The target was a DUF2218 domain-containing protein from Sedimenticola thiotaurini, and the sequence used may represent only one domain of it. The binder, a 120-residue nanobody, was modelled at a site spanning a strand surface, adjoining loops and parts of the helices.

Target sequence: MMTVTHIATGTGDIYLKKLCHYFARQVPATYSGTKARIEFPFAPCYIDIDQRQMKISIETDNQDALTEAENRLTEQLARLTQQDASTIRWVRSEPL

Starting nanobody sequence: QVQLQESGGGLVQPGGSLRLSCAASGSTSGIATMGWYRQDPGKGRELVALIGPKGLPFYAGSVKGRFTISRDNAKNTVYLEMSSLKPEDTAVYYCNARALIGPFPAERFWGQGTQVTVSS

Modelled complex:
Amino acid sequence: MMTVTHIATGTGDIYLKKLCHYFARQVPATYSGTKARIEFPFAPCYIDIDQRQMKISIETDNQDALTEAENRLTEQLARLTQQDASTIRWVRSEPL
Amino acid sequence: QVQLQESGGGLVQPGGSLRLSCAASGSTSGIATMGWYRQDPGKGRELVALIGPKGLPFYAGSVKGRFTISRDNAKNTVYLEMSSLKPEDTAVYYCNARALIGPFPAERFWGQGTQVTVSS
């Protein structure tokens, strides 16, 4: 199962690096160019950015793990973007 | 390639304890997450517990408070301490490792499984 959020931003490169730096204290987190990976043990997280948005996707085989990953990322995204957590929306799907 | 070898399964009475071990060998430098899944006959594999390379654990709700996962990175080994065992914990327990190959994608490796039976 998968979940995805899109954050409209022109500064996705800054957010990508800050997210990786923050989570690297507890989990492997790496980036290269416009892509990043944060390896939560329960849910690997993938970040892709372009000029207008940052896409964050999470893939796991456990629904509670998916919720925990969404919550951890939403908390940090709200801090970085200075938005309410409620404006960050995740869309869940099964893998194709 | 990573090879995983489980040990420590067996028969135990309800309320009893077991310790599972899983040692990784081969190309182990890229292993990030290690952990345990279990499978009942006729069902899919169910997540039990996971642990990251820096010791961050995750537990399925059904085992939280009863099972403890730990890891020894020097030995490339993950452990599952199971206590207060119930008949519903009866399953084949599979070791799992997830290796990182650059930022994308990740490979998953599985052990052959060890039987845990909780019965009077």
């Amino acid at each position: 199962m998968m979940t995805v959020t899109h954050i409209a931003t022109g500064t996705g490169d800054i957010y990508l690096k800050k997210l990786c730096h923050y989570f690297a204290r507890q989990v492997p987190a790496t980036y290269s160019g416009t892509k990043a990976r944060i390896e939560f043990p329960f849910a690997p997280c993938y970040i892709d950015i372009d000029q207008r948005q940052m896409k964050i996707s999470i893939e796991t085989d456990n629904q509670d793990a998916l919720t925990e990953a969404e919550n951890r990322l939403t908390e940090q995204l709200a801090r970085l973007t200075q938005q309410d957590a409620s404006t960050i929306r995740w869309v869940r799907s099964e893998p194709l | 390639q990573v090879q995983l070898q489980e040990s420590g399964g067996g028969l135990v009475q309800p309320g009893g304890s077991l310790r599972l071990s899983c040692a990784a060998s081969g190309s182990t430098s890229g292993i990030a997450t290690m952990g345990w899944y279990r499978q009942d006959p006729g069902k899919g594999r169910e997540l039990v517990a996971l642990i990251g390379p820096k010791g961050l654990p995750f537990y399925a709700g059904s085992v939280k408070g009863r099972f403890t996962i730990s890891r020894d990175n020097a030995k490339n080994t993950v452990y599952l301490e199971m206590s207060s065992l119930k008949p519903e914990d009866t399953a084949v327990y599979y070791c799992n490792a997830r290796a990182l190959i650059g930022p994308f994608p990740a490979e998953r490796f599985w052990g052959q499984g060890t039987q845990v039976t909780v019965s009077s």

Residues were numbered sequentially along each chain, without an antibody numbering scheme. All structures and binding effects were computed, not measured.

In the starting model, the nanobody's CDR2 lay against the target's Q26, P28, P41 and F42 and reached its helical A65 and E68. CDR3 met the target's K35, R37, E39, P44, Y46 and D61, while CDR1 touched P41 and the framework touched D61 and N62. A script chose the nanobody edits, and each design was compared with the parent sequence, the best one found up to that point.

The first design changed K to R at position 54 in CDR2, where the lysine hydrogen-bonded to the backbone of the target's A24 and rested against Q26. The result was a predicted loss. The complex could not be modelled reliably, so the cause remained unclear, although retaining the positive charge was evidently not enough.

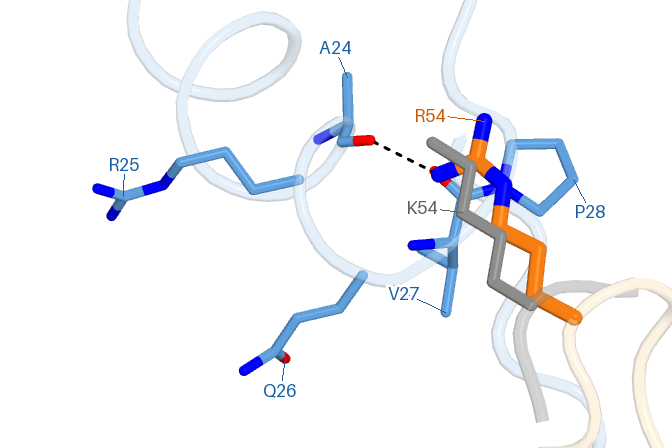
K to R at position 54 is shown near the target's A24, Q26 and P28, with the old side chain gray, the new one orange and target residues blue. These views use one predicted model apiece and draw its polar contacts as dashes; the description keeps to bonds found in a majority of the models.

Also in CDR2, L to M at position 56 replaced a leucine that lay against the target's P41. The design was level with the parent sequence by the score. Methionine kept P41 and also reached the target's Q26, V27 and R72, but this wider contact did not displace the parent.

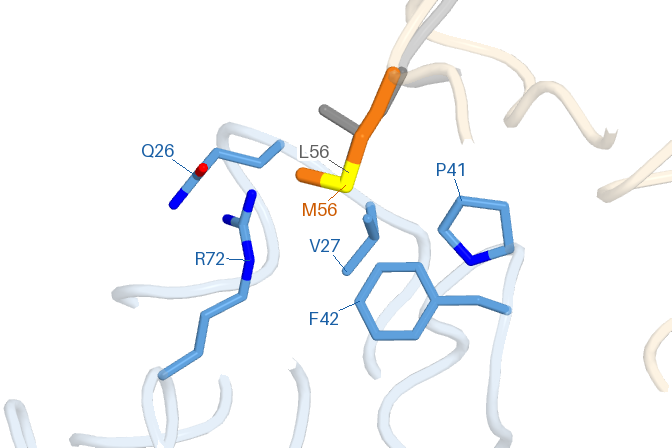
L to M at position 56 is shown with the target's Q26, V27, P41 and R72.

In CDR1, A to S at position 32 altered a residue that only grazed the target's P28 and E39. Predicted binding was essentially unchanged. Serine brushed E39 alone, and its hydroxyl apparently found no useful partner.

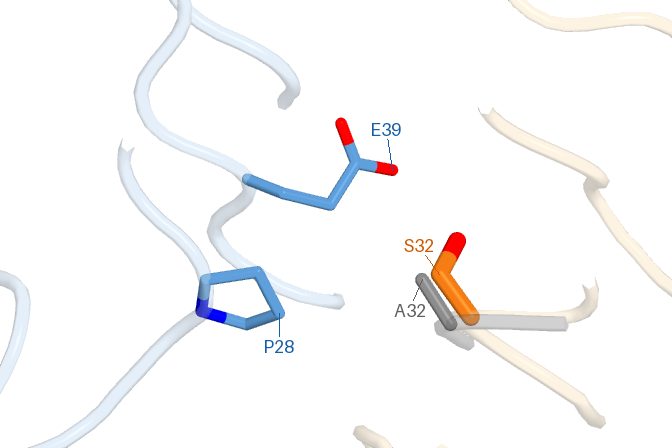
A to S at position 32 is shown with the target's P28 and E39.

The edit R to D at position 108 reversed the charge of a CDR3 residue that formed a salt bridge with the target's D61. The modelled interface deteriorated, and no dependable binding arrangement emerged. Aspartate probably both removed the attraction and set two negative charges near each other.

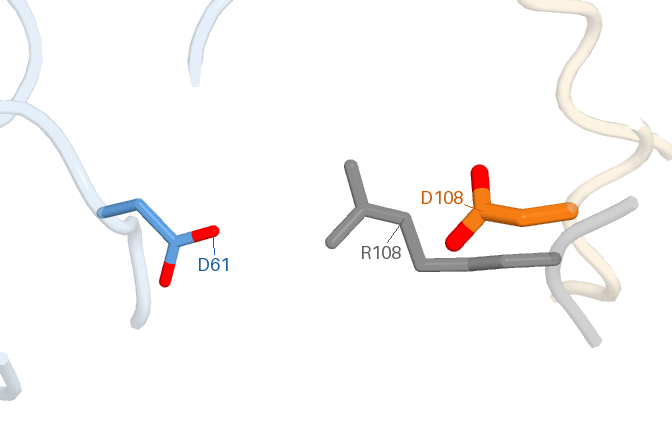
R to D at position 108 is shown with the target's D61.

The next design changed P to L at position 103, where the CDR3 proline made only marginal contact with the target's R37 and Y46. It produced a predicted gain and became the parent sequence. Leucine lay across the target's T30, Y31, S32, K35, A36 and R37. Its longer nonpolar side chain probably covered strand surface that proline could not reach, and removing the ring may also have let the loop adjust.

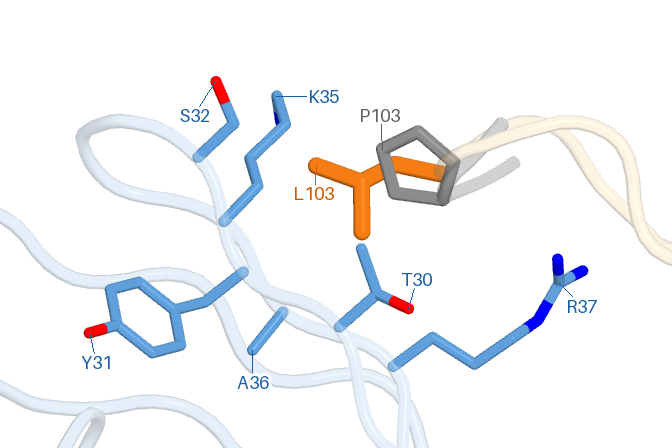
P to L at position 103 is shown with the target's T30, Y31, S32, K35, A36 and R37.

L to I at position 56 exchanged the leucine on the target's P41 for its isomer. This design was inferior by the score. Isoleucine only skimmed the target's Q26 and P41. Since methionine had been tolerated, branching at the beta carbon, next to the backbone, was a plausible cause.

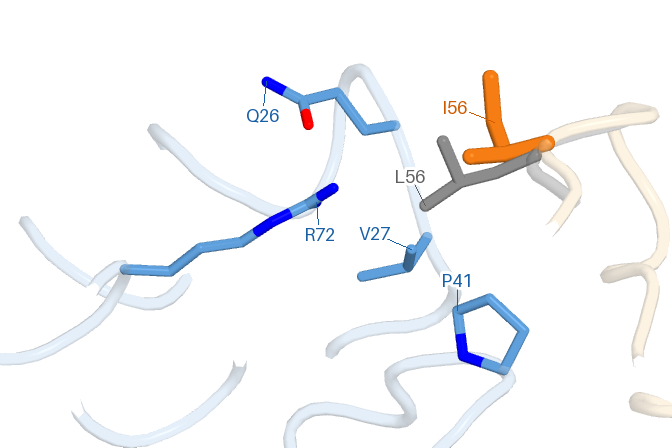
L to I at position 56 is shown with the target's Q26, V27, P41 and R72.

G to N at position 52 added a side chain to a CDR2 residue in slight contact with the target's P41. A large predicted loss followed, with no reliable placement of the nanobody. Asparagine may have been too bulky there, or the loop may have needed a backbone conformation that favors glycine.

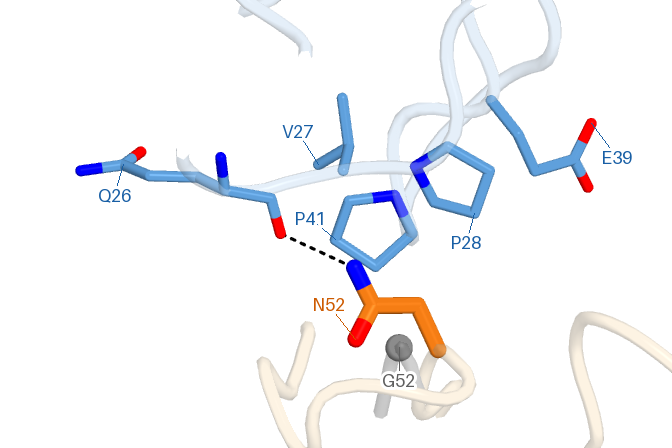
G to N at position 52 is shown with the target's P28, E39 and P41.

F to I at position 58 replaced a CDR2 ring that sat against the target's F42 and the helical D64, A65 and E68. The modelled interface deteriorated sharply, and the docking became uncertain. The smaller, branched isoleucine was probably unable to span the loop and helix as the flat aromatic ring had.

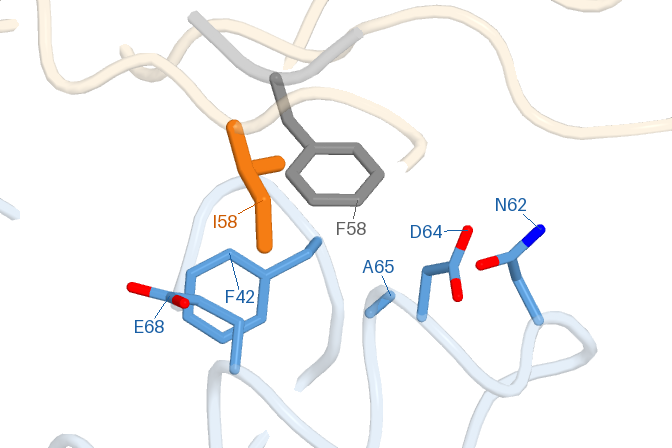
F to I at position 58 is shown with the target's F42, D64, A65 and E68.

In CDR3, F to I at position 104 altered a residue whose backbone, in this parent sequence, hydrogen-bonded to the target's R37. Neither a gain nor a loss was predicted, and phenylalanine was kept. Isoleucine made the same bond, as expected for a contact that did not involve the side chain.

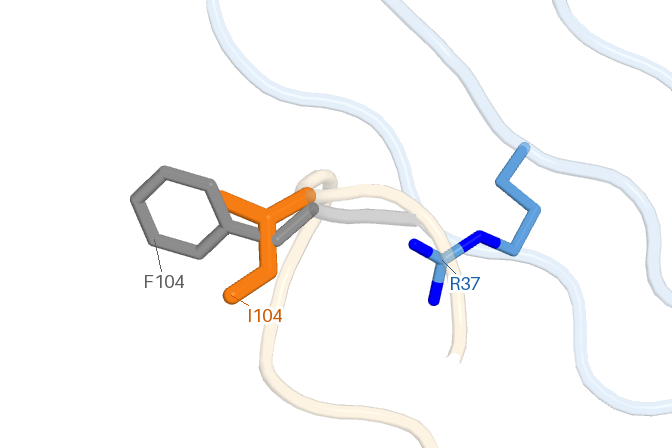
F to I at position 104 is shown with the target's R37.

One design combined K to H at position 54, L to N at position 103 and A to D at position 106. The lysine had engaged the target's A24 and Q26, the leucine had covered its strands from T30 to R37, and the alanine had grazed R37. The combination was far inferior by the score and gave no trustworthy complex. Losing the leucine's nonpolar surface may have contributed, but the three effects could not be separated.

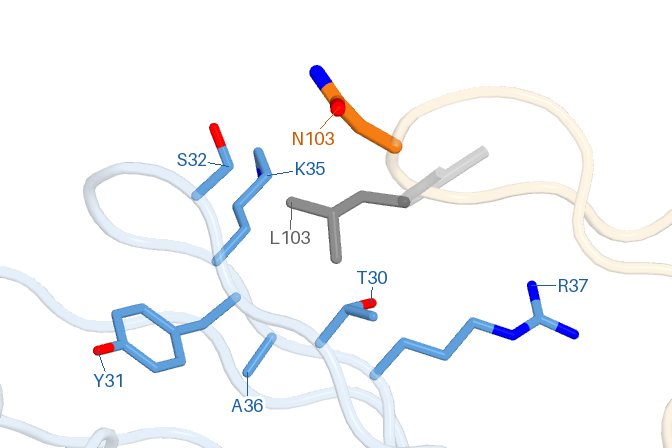
L to N at position 103 is shown with the target's T30, Y31, S32, K35, A36 and R37.

P to G at position 105 replaced a CDR3 proline that made little contact with the target's R37. The modelled interface improved greatly, and the edit was carried forward. The glycine backbone hydrogen-bonded to R37. The nanobody's R98 gained packing against the target's E39 and a hydrogen bond to Y46, and its L50 gained contact with F42. In exchange, its L100 lost packing against the target's P28, and its L103 against T30 and K35. Glycine's flexibility probably allowed CDR3 to settle differently along the strands.

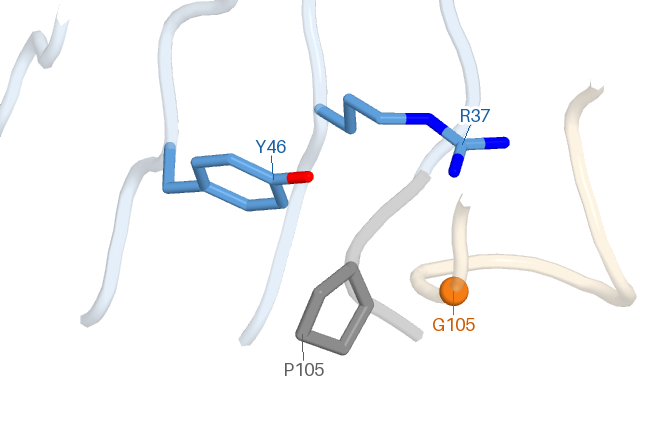
P to G at position 105 is shown with the target's R37 and Y46.

E to R at position 107 reversed the charge of a CDR3 residue with no persistent target contact. The computed effect was negligible, and the edit was not adopted. Arginine likewise found no stable partner, which suggested that charge mattered little there.

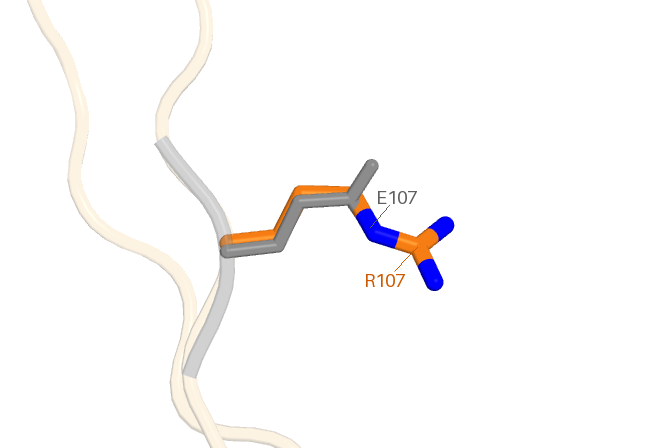
E to R at position 107 is shown, with no target residue near enough to be drawn.

I to E at position 51 placed a charge on a CDR2 residue that only brushed the target's P41. The design was comparable by the score, and the parent sequence stood. Glutamate was equally peripheral, which probably explained the tolerance. Added contacts from the nanobody's L56, F58 and L100 to the target's F42, N62 and P28, respectively, brought no evident benefit.

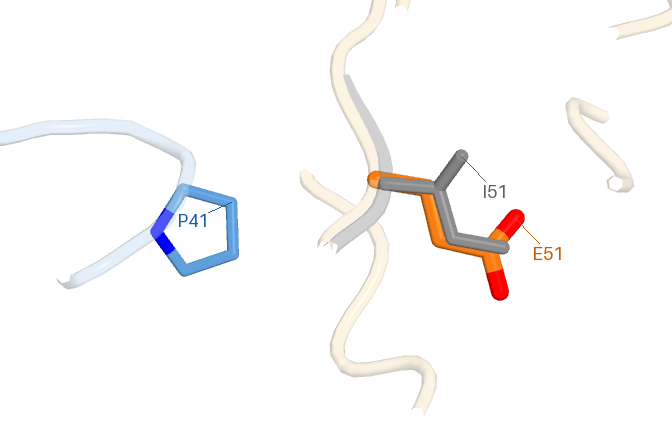
I to E at position 51 is shown with the target's P41.

Another design combined L to V at position 50, P to I at position 53 and E to R at position 107. The leucine had rested on the target's P41 and F42, the proline had rested on P28, and the glutamate had lacked a steady partner. Together the edits gave a predicted gain, and all three entered the parent sequence. Valine and isoleucine kept the same partners and arginine had none, so the contacts did not explain the result. Because the edit at position 107 had been neutral alone, a better CDR2 fit was plausible, but neither CDR2 edit was isolated.

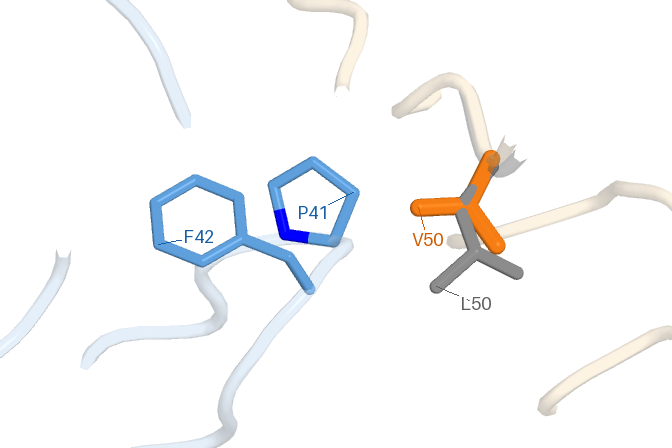
L to V at position 50 is shown with the target's P41 and F42.

L to V at position 56 shortened the side chain lying on the target's P41. The modelled interface deteriorated. Valine still touched P41, but the nanobody's K54 lost contact with the target's V27. Like isoleucine, valine is beta-branched, which supported the inference that this position preferred a side chain unbranched near the backbone.

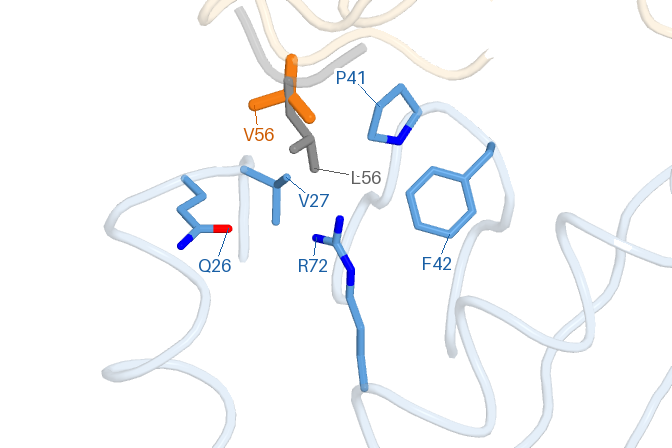
L to V at position 56 is shown with the target's Q26, V27, P41 and F42.

K to F at position 54 replaced the lysine that bonded to the backbone of the target's A24 and now lay against both Q26 and V27. Predicted binding held about steady, and lysine was retained. Phenylalanine lost the hydrogen bond but covered the target's Q26, V27 and P28, while the nanobody's R98 came near the like-charged target R37. Added packing may have offset the lost bond. Positive charge thus appeared dispensable, and bulk alone did not explain the earlier arginine result.

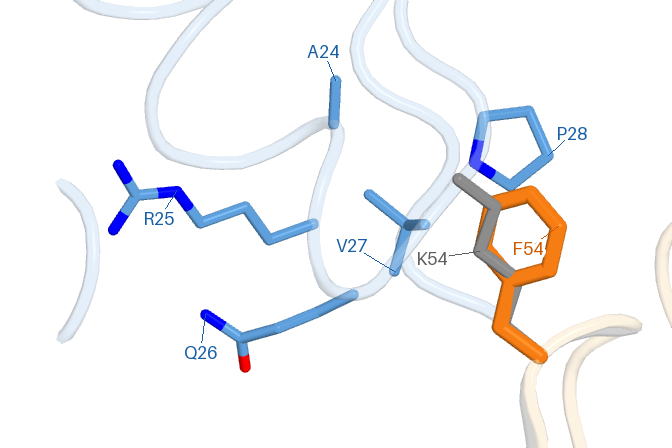
K to F at position 54 is shown with the target's A24, Q26, V27 and P28.

A CDR3 design combined G to Q at position 102, F to L at position 104 and G to W at position 105. Both glycines had hydrogen-bonded through their backbones to the target's R37, and the phenylalanine had covered Y31, S32, K35 and A36. The outcome was a large predicted loss. Glutamine and tryptophan made no lasting target contact, and leucine shifted to K35, A36 and R37. The nanobody's R98 gained a bond to the backbone of the target's F40, but lost its Y46 bond and E39 packing and approached R37. Replacing the glycines may have distorted the loop, although no edit could be blamed individually.

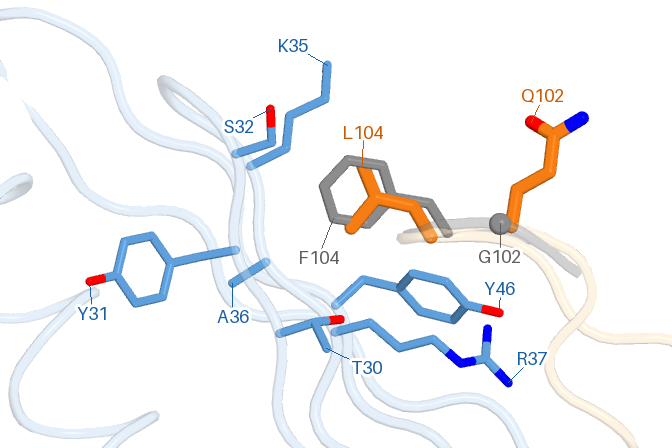
F to L at position 104 and G to Q at position 102 are shown with the target's Y31, S32, K35, A36 and R37.

L to D at position 100 introduced a charge where the CDR3 leucine lay against the target's P28, R37 and E39. By the score, the design was markedly inferior. Aspartate formed a salt bridge with R37 but sat close to the negative E39 and no longer touched P28. The nanobody's R98 traded its E39 packing and Y46 bond for bonds to the backbone of the target's F40 and P41, and its L103 lost a backbone bond to T30. Repulsion and lost nonpolar cover probably outweighed the new salt bridge.

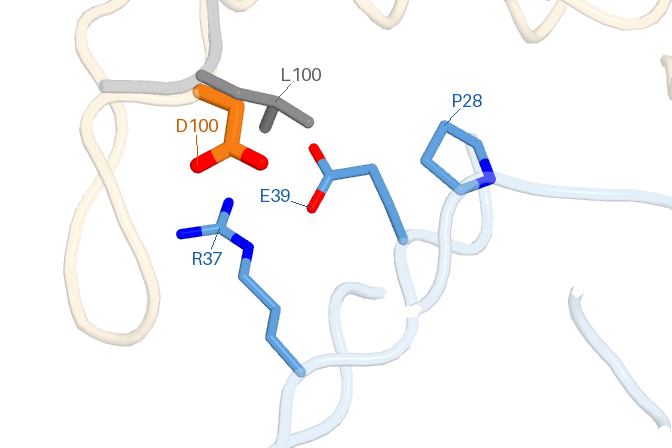
L to D at position 100 is shown with the target's P28, R37 and E39.

The best design overall carried L to V at position 50, P to I at position 53, P to L at position 103, P to G at position 105 and E to R at position 107. It was far superior to the start by the score, and its interface was predicted with confidence.

Final nanobody sequence: QVQLQESGGGLVQPGGSLRLSCAASGSTSGIATMGWYRQDPGKGRELVAVIGIKGLPFYAGSVKGRFTISRDNAKNTVYLEMSSLKPEDTAVYYCNARALIGLFGARRFWGQGTQVTVSS

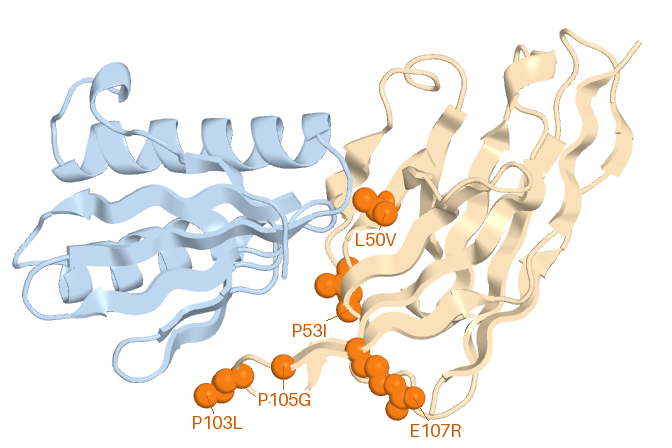
The whole final complex is shown with the target pale blue, the nanobody pale orange and the side chains that differ from the start as orange spheres.

Along the target's strands, the predictions favored a flexible CDR3 that bonded through its backbone. The nanobody's G102, L103 and G105 bonded to the target's R37, and L103 also to T30, while F104 covered Y31, S32, K35 and A36. Leucine at position 103 and glycine at position 105 were each preferred to proline. Nonpolar L100 and positive R98 met the target's E39, with R98 also bonding to Y46, and the nanobody's R108 and Y37 engaged the target's D61.

Around the target's P28, P41 and F42, the predictions favored nonpolar CDR2 residues: V50 and I53 as selected together, leucine or methionine at position 56, and an aromatic F58 reaching the helix. Position 54 accepted lysine or phenylalanine, and positions 32, 51 and 107 tolerated the edits tried. The models argued against negative charge at positions 100 and 108, arginine at 54, beta-branched residues at 56, isoleucine at 58 and asparagine in place of G52, and more tentatively against bulky replacements for the CDR3 glycines.